# Mutating a minibinder against a family 15 glycoside hydrolase

The target was a family 15 glycoside hydrolase from Ignatzschineriaceae, possibly a single domain of it.

Target sequence: MNSIFELWANKIPNYASIYKAPLFEKITNFGGGSEENKLYAAKSFSSGYELYIYAFFLGLYSNRYSPLEGIPKQNFSVPIKDWGRKTNRLGREDFTDLQLYLFYACFVRTDIDWLEIDKGNIPVQTAISELIKTLEAYTNGGFEIIKDQIDKHPSVYRLDPNKFLELMFKVIDSQQ

Starting design: SELEELKKELKPYVDEAIKKLFEVYKEIQSNGGEVSFSDLIKEVKEFFDNLPEDLKEKLEKYFME

This is the structural model for those sequences.
């Protein structure tokens, strides 16, 4: 029987379809960016899940919670359990620890009636769905911030990979 | 329920780890570096290092078993 963490990590989270072209395809190697030479050497994220995780933290720290309900959306295509696995040979614990940290961040930010789950009045799958919605909503909040910044400063973010780090610092400073 | 109390106990540690993530980003920027996946892994290790052992055991019991 799968643990609650395993059930959650087996899920493929969604993102708003409006971010596929301008974010995933433009600033990551998402979609098999097989052959663009030195012009794209400064891509800010080497994979789609790095962008997804960055946006989640940006949204979480900024307290930007933007649910995906009622908007066009699509699956990220890679389940959470596979995030990071192909690029790190140090040990599976390192990837599991990152995924587990994301899970705990969702757990502490999601209102679930765990007592009703324990009683069997609410199925565990409802809790898993709510935890995934939290991941998606904070990530979508982060994408709103990223897209706004890229729209306002398009050449800056394309030419300087450190600009996303500076964006995070500006968000931190504004929260004081 | 026990999970609701676990949530309250865990939340300060998660919130502190988010702050430390940004400190890692600032350190990388001051060294002229880029944000990388290995920096997230470093922050995650520090999160788990800071958790009390009894809290880790409860979390593993409820979520990993």
């Amino acid at each position: 029987m799968n643990s609650i963490f395993e059930l959650w990590a087996n899920k493929i989270p969604n993102y708003a379809s409006i971010y596929k072209a301008p974010l995933f395809e433009k600033i990551t190697n998402f979609g098999g960016g097989s052959e663009e030479n030195k012009l794209y050497a400064a891509k800010s994220f080497s994979s789609g899940y790095e962008l997804y995780i960055y946006a989640f933290f940006l949204g979480l720290y900024s307290n930007r919670y933007s649910p995906l309900e009622g908007i066009p959306k699509q699956n990220f295509s890679v389940p959470i359990k596979d995030w990071g696995r192909k690029t790190n040979r140090l040990g599976r614990e390192d990837f599991t620890d990152l995924q587990l940290y994301l899970f705990y961040a969702c757990f502490v930010r999601t209102d679930i009636d765990w007592l009703e789950i324990d009683k069997g009045n609410i199925p565990v799958q409802t809790a898993i769905s709510e935890l995934i919605k939290t991941l998606e909503a904070y990530t979508n909040g982060g994408f709103e911030i990223i897209k706004d910044q890229i729209d306002k400063h398009p050449s800056v973010y394309r030419l300087d990979p450190n600009k996303f780090l500076e964006l995070m610092f500006k968000v931190i400073d504004s929260q004081q | 329920s026990e999970l609701e109390e676990l949530k309250k106990e865990l939340k300060p540690y998660v919130d502190e780890a988010i702050k430390k993530l940004f400190e890692v980003y600032k350190e990388i920027q001051s060294n002229g570096g880029e944000v990388s996946f290995s920096d997230l892994i470093k922050e995650v290790k520090e999160f788990f290092d800071n958790l009390p052992e009894d809290l880790k055991e409860k979390l593993e019991k409820y979520f990993m078993e």

All structures and outcomes here were predicted by computation, and none was checked by experiment.

The starting design was a 65-residue binder with three helices. On helix 1, L10 and V14 lay against target Y104 and V108, D15 formed a salt bridge with target R109, and F22 and Y25 reached target I172 and F169, respectively. Helix 2 ran from F37, beside target E50 and I53, to F47 and F48, beside target Y104. On helix 3, F63 nestled against target I4, F103, F107 and W114. Each trial was compared with the parent, the best design up to that point.

## Trial 1: L10→K + L59→R

L10→K + L59→R gave a large predicted loss. Binder L10 had rested on target Y104, F107 and V108, and binder L59 on the same Y104. The variant could not be placed reliably on the target. Burying charges against this nonpolar patch was probably costly, though either mutation could have been responsible.

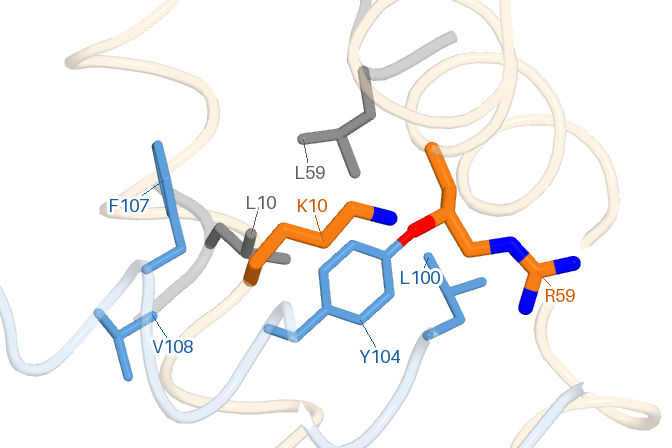
L10→K and L59→R near target Y104, F107 and V108, with old side chains in gray, new ones in orange and target residues in blue. Only one of the repeated predictions is pictured each time, with dashes for its possible hydrogen bonds; some don't hold up in repeat predictions, and the text doesn't count them.

## Trial 2: L10→Y + K26→E + Q29→M + E65→H

This combination produced a large predicted loss. Binder Q29 and E65 had only grazed the target, whereas K26 had leaned on target F169 and L10 had occupied the nonpolar patch. No trustworthy complex emerged. A tyrosine hydroxyl may have been hard to accommodate at position 10, but its effect was not isolated.

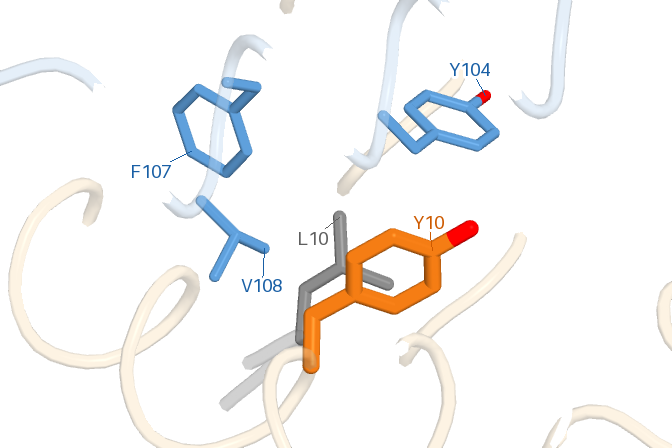
L10→Y beside target Y104, F107 and V108.

## Trial 3: E4→R + V14→A + Q29→N + L59→V

The result of these mutations was a predicted loss. Binder A14 retained target V108 and made a backbone hydrogen bond to target Y101, but lost valine's contacts with target Y104 and A105. Binder V59 still met target Y104, N29 settled against target L165, and R4 remained peripheral. Thinner packing at position 14 plausibly outweighed new hydrogen bonds from the binder's N-terminus to target D118.

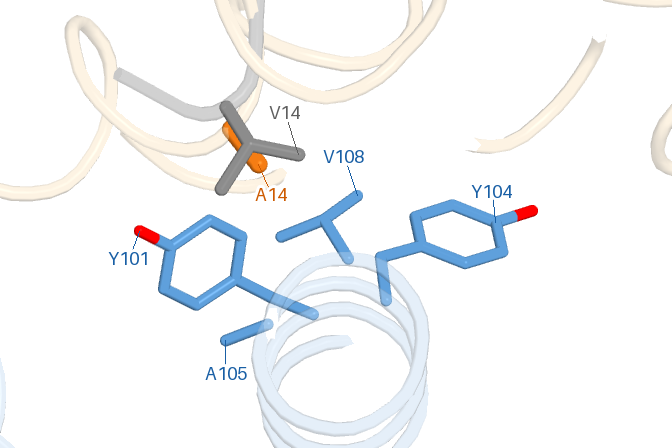
V14→A among target Y101, Y104, A105 and V108.

## Trial 4: L10→A + L59→P

A large predicted loss followed L10→A + L59→P. The binder shifted, and A10 kept target Y104 but no longer reached F107 or V108. Binder P59 gained contacts around target F5, L100 and F103, while the salt bridges from binder K7 and D15 to target D111 and R109 disappeared. Alanine probably underfilled its site, and proline may have distorted helix 3.

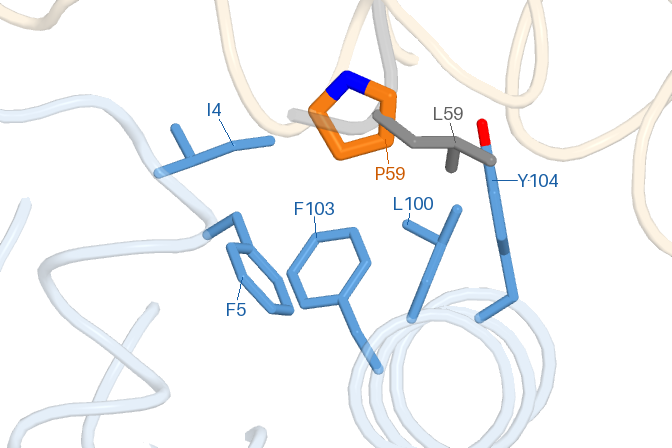
L59→P near target F5, L100, F103 and Y104, with the old binder laid onto the new pose.

## Trial 5: L21→E + K26→E + F47→P + F63→Y

Together these brought a large predicted loss. Binder P47 gave up phenylalanine's contacts with target Y101 and Y104, and Y63 kept target I4, F103 and F107 but lost W114. Binder E21 put a carboxylate against target F57, and E26 put another beside the negative target D173. Lost aromatic packing, a proline within a helix and poorly placed charges could all have contributed.

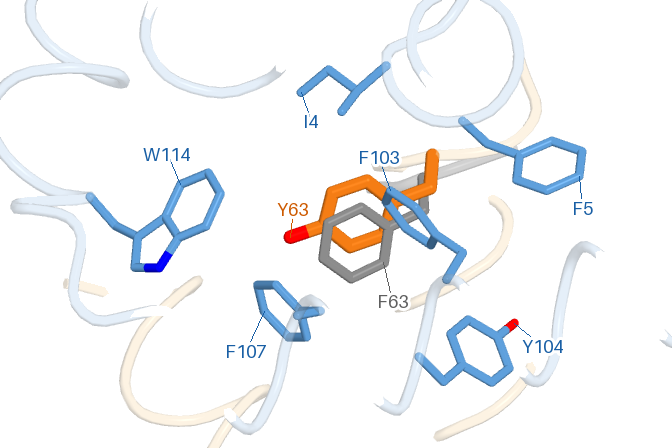
F63→Y near target I4, F103, F107 and W114.

## Trial 6: V14→K + I28→V

V14→K + I28→V led to a large predicted loss. Binder I28 had made no consistent contact, while V14 had fitted among target Y104, A105 and V108. The variant's position on the target was uncertain. A long, charged lysine in that nonpolar site seemed the likelier cause.

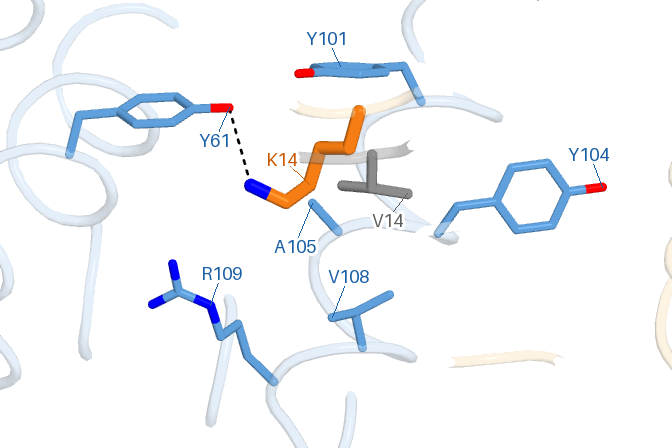
V14→K near target Y104, A105, V108 and R109.

## Trial 7: V14→I + F22→Y

This pair left the prediction essentially unchanged, and the starting design remained the parent. Binder I14 preserved valine's contacts, added target Y101, and made backbone hydrogen bonds to target Y61 and Y101. Binder Y22 moved from target M168 and I172 to F169 and D173, hydrogen-bonding to the latter, while binder F47 lost target Y104. Position 14 apparently had room for a slightly larger branched side chain.

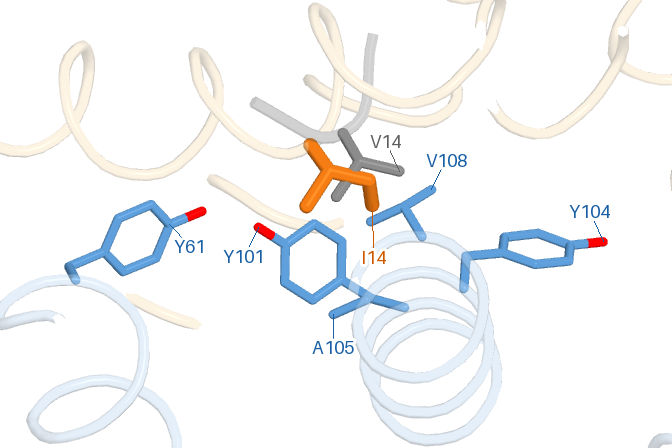
V14→I among target Y61, Y101, Y104, A105 and V108.

## Trial 8: E34→K + F48→K

E34→K + F48→K gave a predicted gain and became the parent. Binder F48 had lain against target D97, L100 and Y104, whereas K48 formed a salt bridge with D97. Binder K34, in a loop, only brushed target K43 and N162. Binder L3 and L6 picked up target D118 and F107, respectively, and binder K7 lost its salt bridge to target D111. Pairing the aspartate with a positive charge was a plausible source of the gain, although K48 was not tested alone.

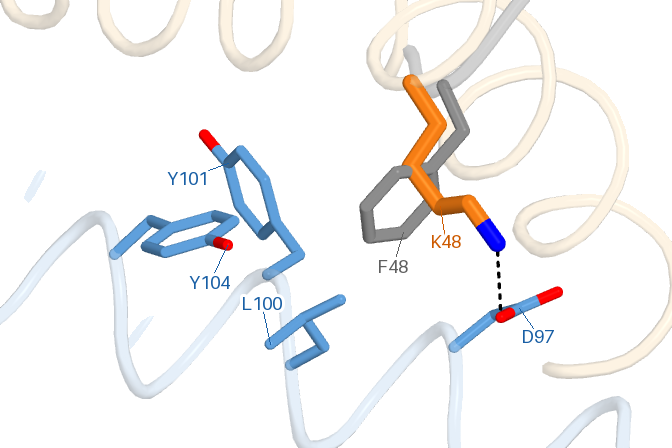
F48→K beside target D97, L100, Y101 and Y104.

## Trial 9: S1→Y + L59→V + M64→I + E65→V

These mutations resulted in a large predicted loss. Binder I64 retained target L100 but lost methionine's contact with target F5, and the backbone hydrogen bond between binder F63 and target I4 vanished. Binder V59 still touched target Y104, V65 stayed marginal, and Y1 added a backbone hydrogen bond to target D118. A cluster of β-branched residues may have unsettled the end of helix 3, but the modest contact changes did not fully explain so large a loss.

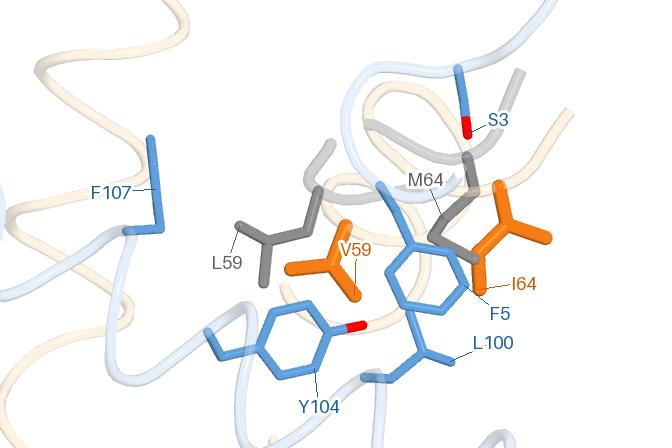
M64→I and L59→V near target F5, L100 and Y104.

## Trial 10: L10→Q + K11→Y + L21→M + K26→M

The outcome for this set was a large predicted loss. In the parent, binder K11 had touched target V108, L21 had met target F57 and Y101, and K26 had lain on target F169. No reliable arrangement was found for the variant. Glutamine's polar amide in place of binder L10, against target Y104, F107 and V108, was a reasonable suspect.

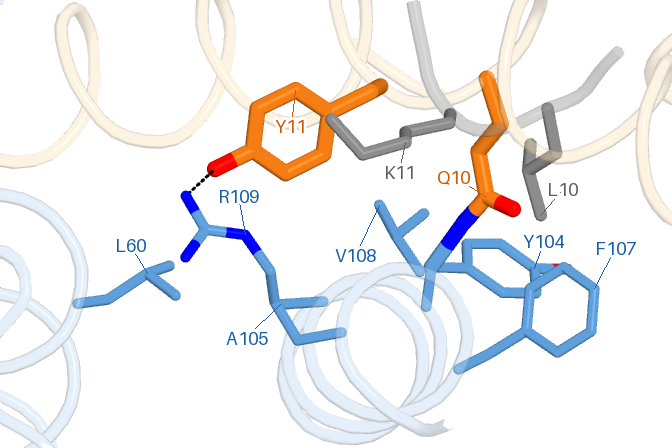
L10→Q and K11→Y near target Y104, F107, V108 and R109.

## Trial 11: L10→W + A17→K + V35→A + F37→Y

Combining these caused a large predicted loss, with no dependable placement of the binder. W10 added bulk to the leucine's site, and K17 introduced a long, charged side chain where alanine had met target Y101. Binder Y37 added a hydroxyl where phenylalanine had touched target E50, I53 and Y54, while A35 trimmed a residue that had only skimmed target L165. Crowding was possible at several sites.

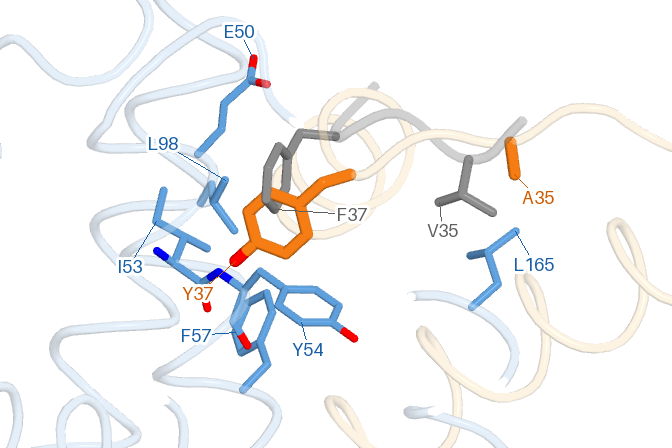
F37→Y and V35→A near target E50, I53, Y54 and L165, with the variant laid onto the earlier design's pose.

## Trial 12: K11→G + D15→R + L59→F + E65→D

This variant showed a large predicted loss. Binder R15 abandoned aspartate's salt bridge with target R109 and reached target Y61, I172 and Q175 instead, while G11 lost most of its contact with target V108. Binder F59 added target F103 to Y104, and D65 remained marginal. The binder shifted, and its N-terminus lost target W114, L115 and D118. Charge reversal and a helix-weakening glycine may have displaced helix 1.

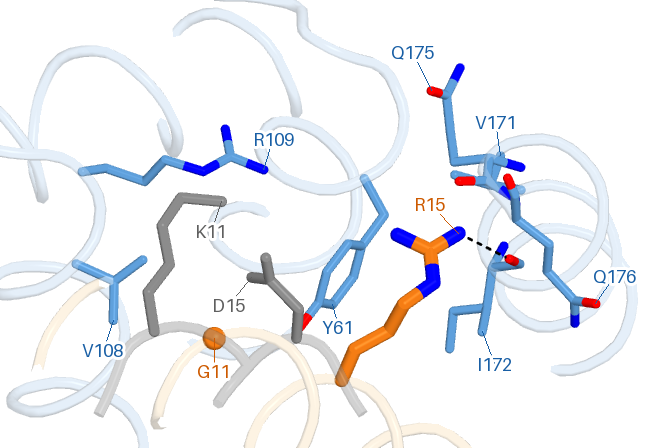
D15→R and K11→G near target Y61, V108, R109, I172 and Q175.

## Trial 13: F47→N + Y62→E

With F47→N + Y62→E came a large predicted loss. Binder F47 had lain against target Y101 and Y104, but N47 scarcely reached Y101. Position 62 had little target contact before or after. The binder shifted, bringing its E4 near the like-charged target D111. As with proline earlier, removing the ring at position 47 probably took away useful packing.

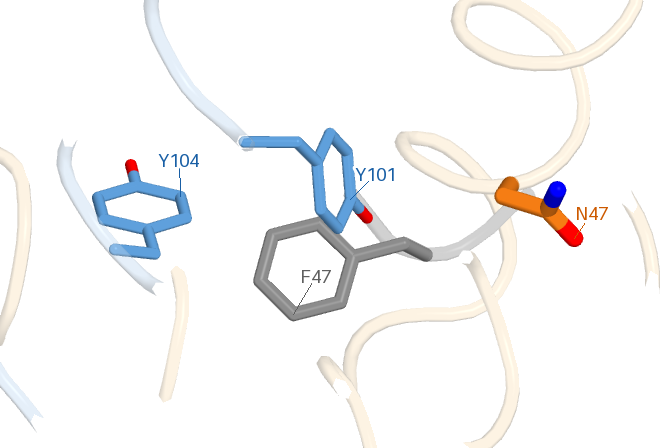
F47→N beside target Y101 and Y104.

## Trial 14: I18→L + Y25→L + F37→I + F63→L

These mutations yielded a predicted gain, and the variant became the parent. Binder I37 kept target E50 and I53 and exchanged Y54 for F95 and L98. Binder L63 retained target I4, F103 and F107 and the backbone hydrogen bonds to target I4 and F5, losing the one to S3. Binder L18 kept target F57, L60 and Y61, and L25 held target F169 but released L165. Elsewhere, binder L40 gained target F57. Smaller aliphatic side chains may have seated better than the rings, but no single mutation could be credited.

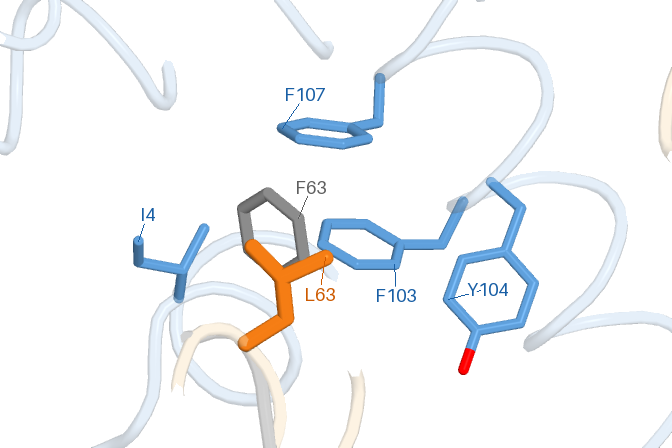
F63→L among target I4, F103, Y104 and F107.

## Trial 15: L10→F + L21→M + L59→I + E65→D

This set made no appreciable predicted difference, so the parent was kept. Binder F10 held target Y104 and V108 but lost F107. Binder M21 added target Y101 to F57, I59 stayed on target Y104, and D65 remained peripheral. Tolerance of phenylalanine suggested that position 10 could accept a nonpolar ring of moderate size.

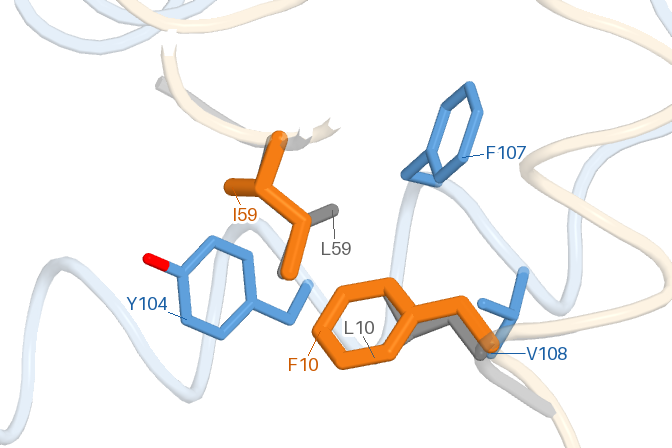
L10→F and L59→I beside target Y104, F107 and V108.

## Trial 16: S1→I + Q29→F + L40→I + I41→Y

A large predicted loss accompanied these mutations. Binder Y41 left target E93 and F95 for E50, I53 and F57, keeping L98 and hydrogen-bonding to the backbone of E50. Binder I40 lost target Y54, F29 traded target L165 for N162, and I1 engaged target L115 and D118. The bulky tyrosine may have disturbed the seating of helix 2, despite its new contacts.

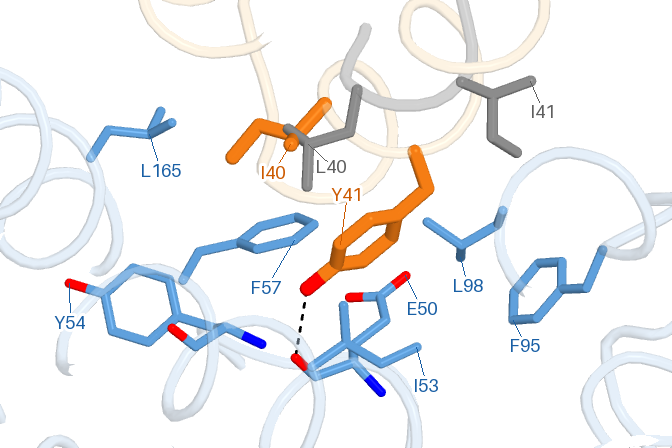
I41→Y and L40→I near target E50, I53, Y54, F57, F95 and L98.

## The final design

The best design came from trial 14 and carried I18→L + Y25→L + E34→K + F37→I + F48→K + F63→L. It showed a large predicted gain over the start, and its interface was modelled with confidence.

Final design: SELEELKKELKPYVDEALKKLFEVLKEIQSNGGKVSISDLIKEVKEFKDNLPEDLKEKLEKYLME

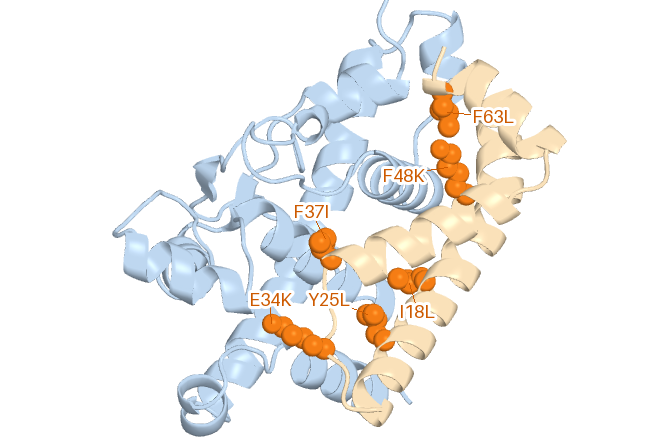
The final complex, with the target in pale blue, the binder in pale orange and the side chains that differ from the start as orange spheres.

## What this target wants

Because mutations came in groups, the preferences at individual positions remained inferences. The predictions favored a nonpolar core around target Y101, Y104, F107 and V108. It was covered by leucine at binder position 10 (phenylalanine was tolerated), valine or isoleucine at 14, phenylalanine at 47 and leucine at 59 (isoleucine was tolerated).

Around that core, the favored design set binder L18 against target F57 and Y61, L25 against target F169, and I37 and I41 against target F95 and L98. Binder L63 and M64 covered target I4, F5 and F103, with backbone hydrogen bonds from L63. Charged residues met complementary partners, binder D15 with target R109 and binder K48 with target D97.

The predictions disfavored variants with charged, polar, very small or very large side chains at binder position 10, alanine or lysine at 14, or no ring at 47. Variants with helix prolines, a reversed charge at 15, or tyrosine at 37, 41 or 63 also fared poorly. Overall, the predictions favored well-fitted nonpolar packing and matched charges over added bulk or extra hydrogen bonds.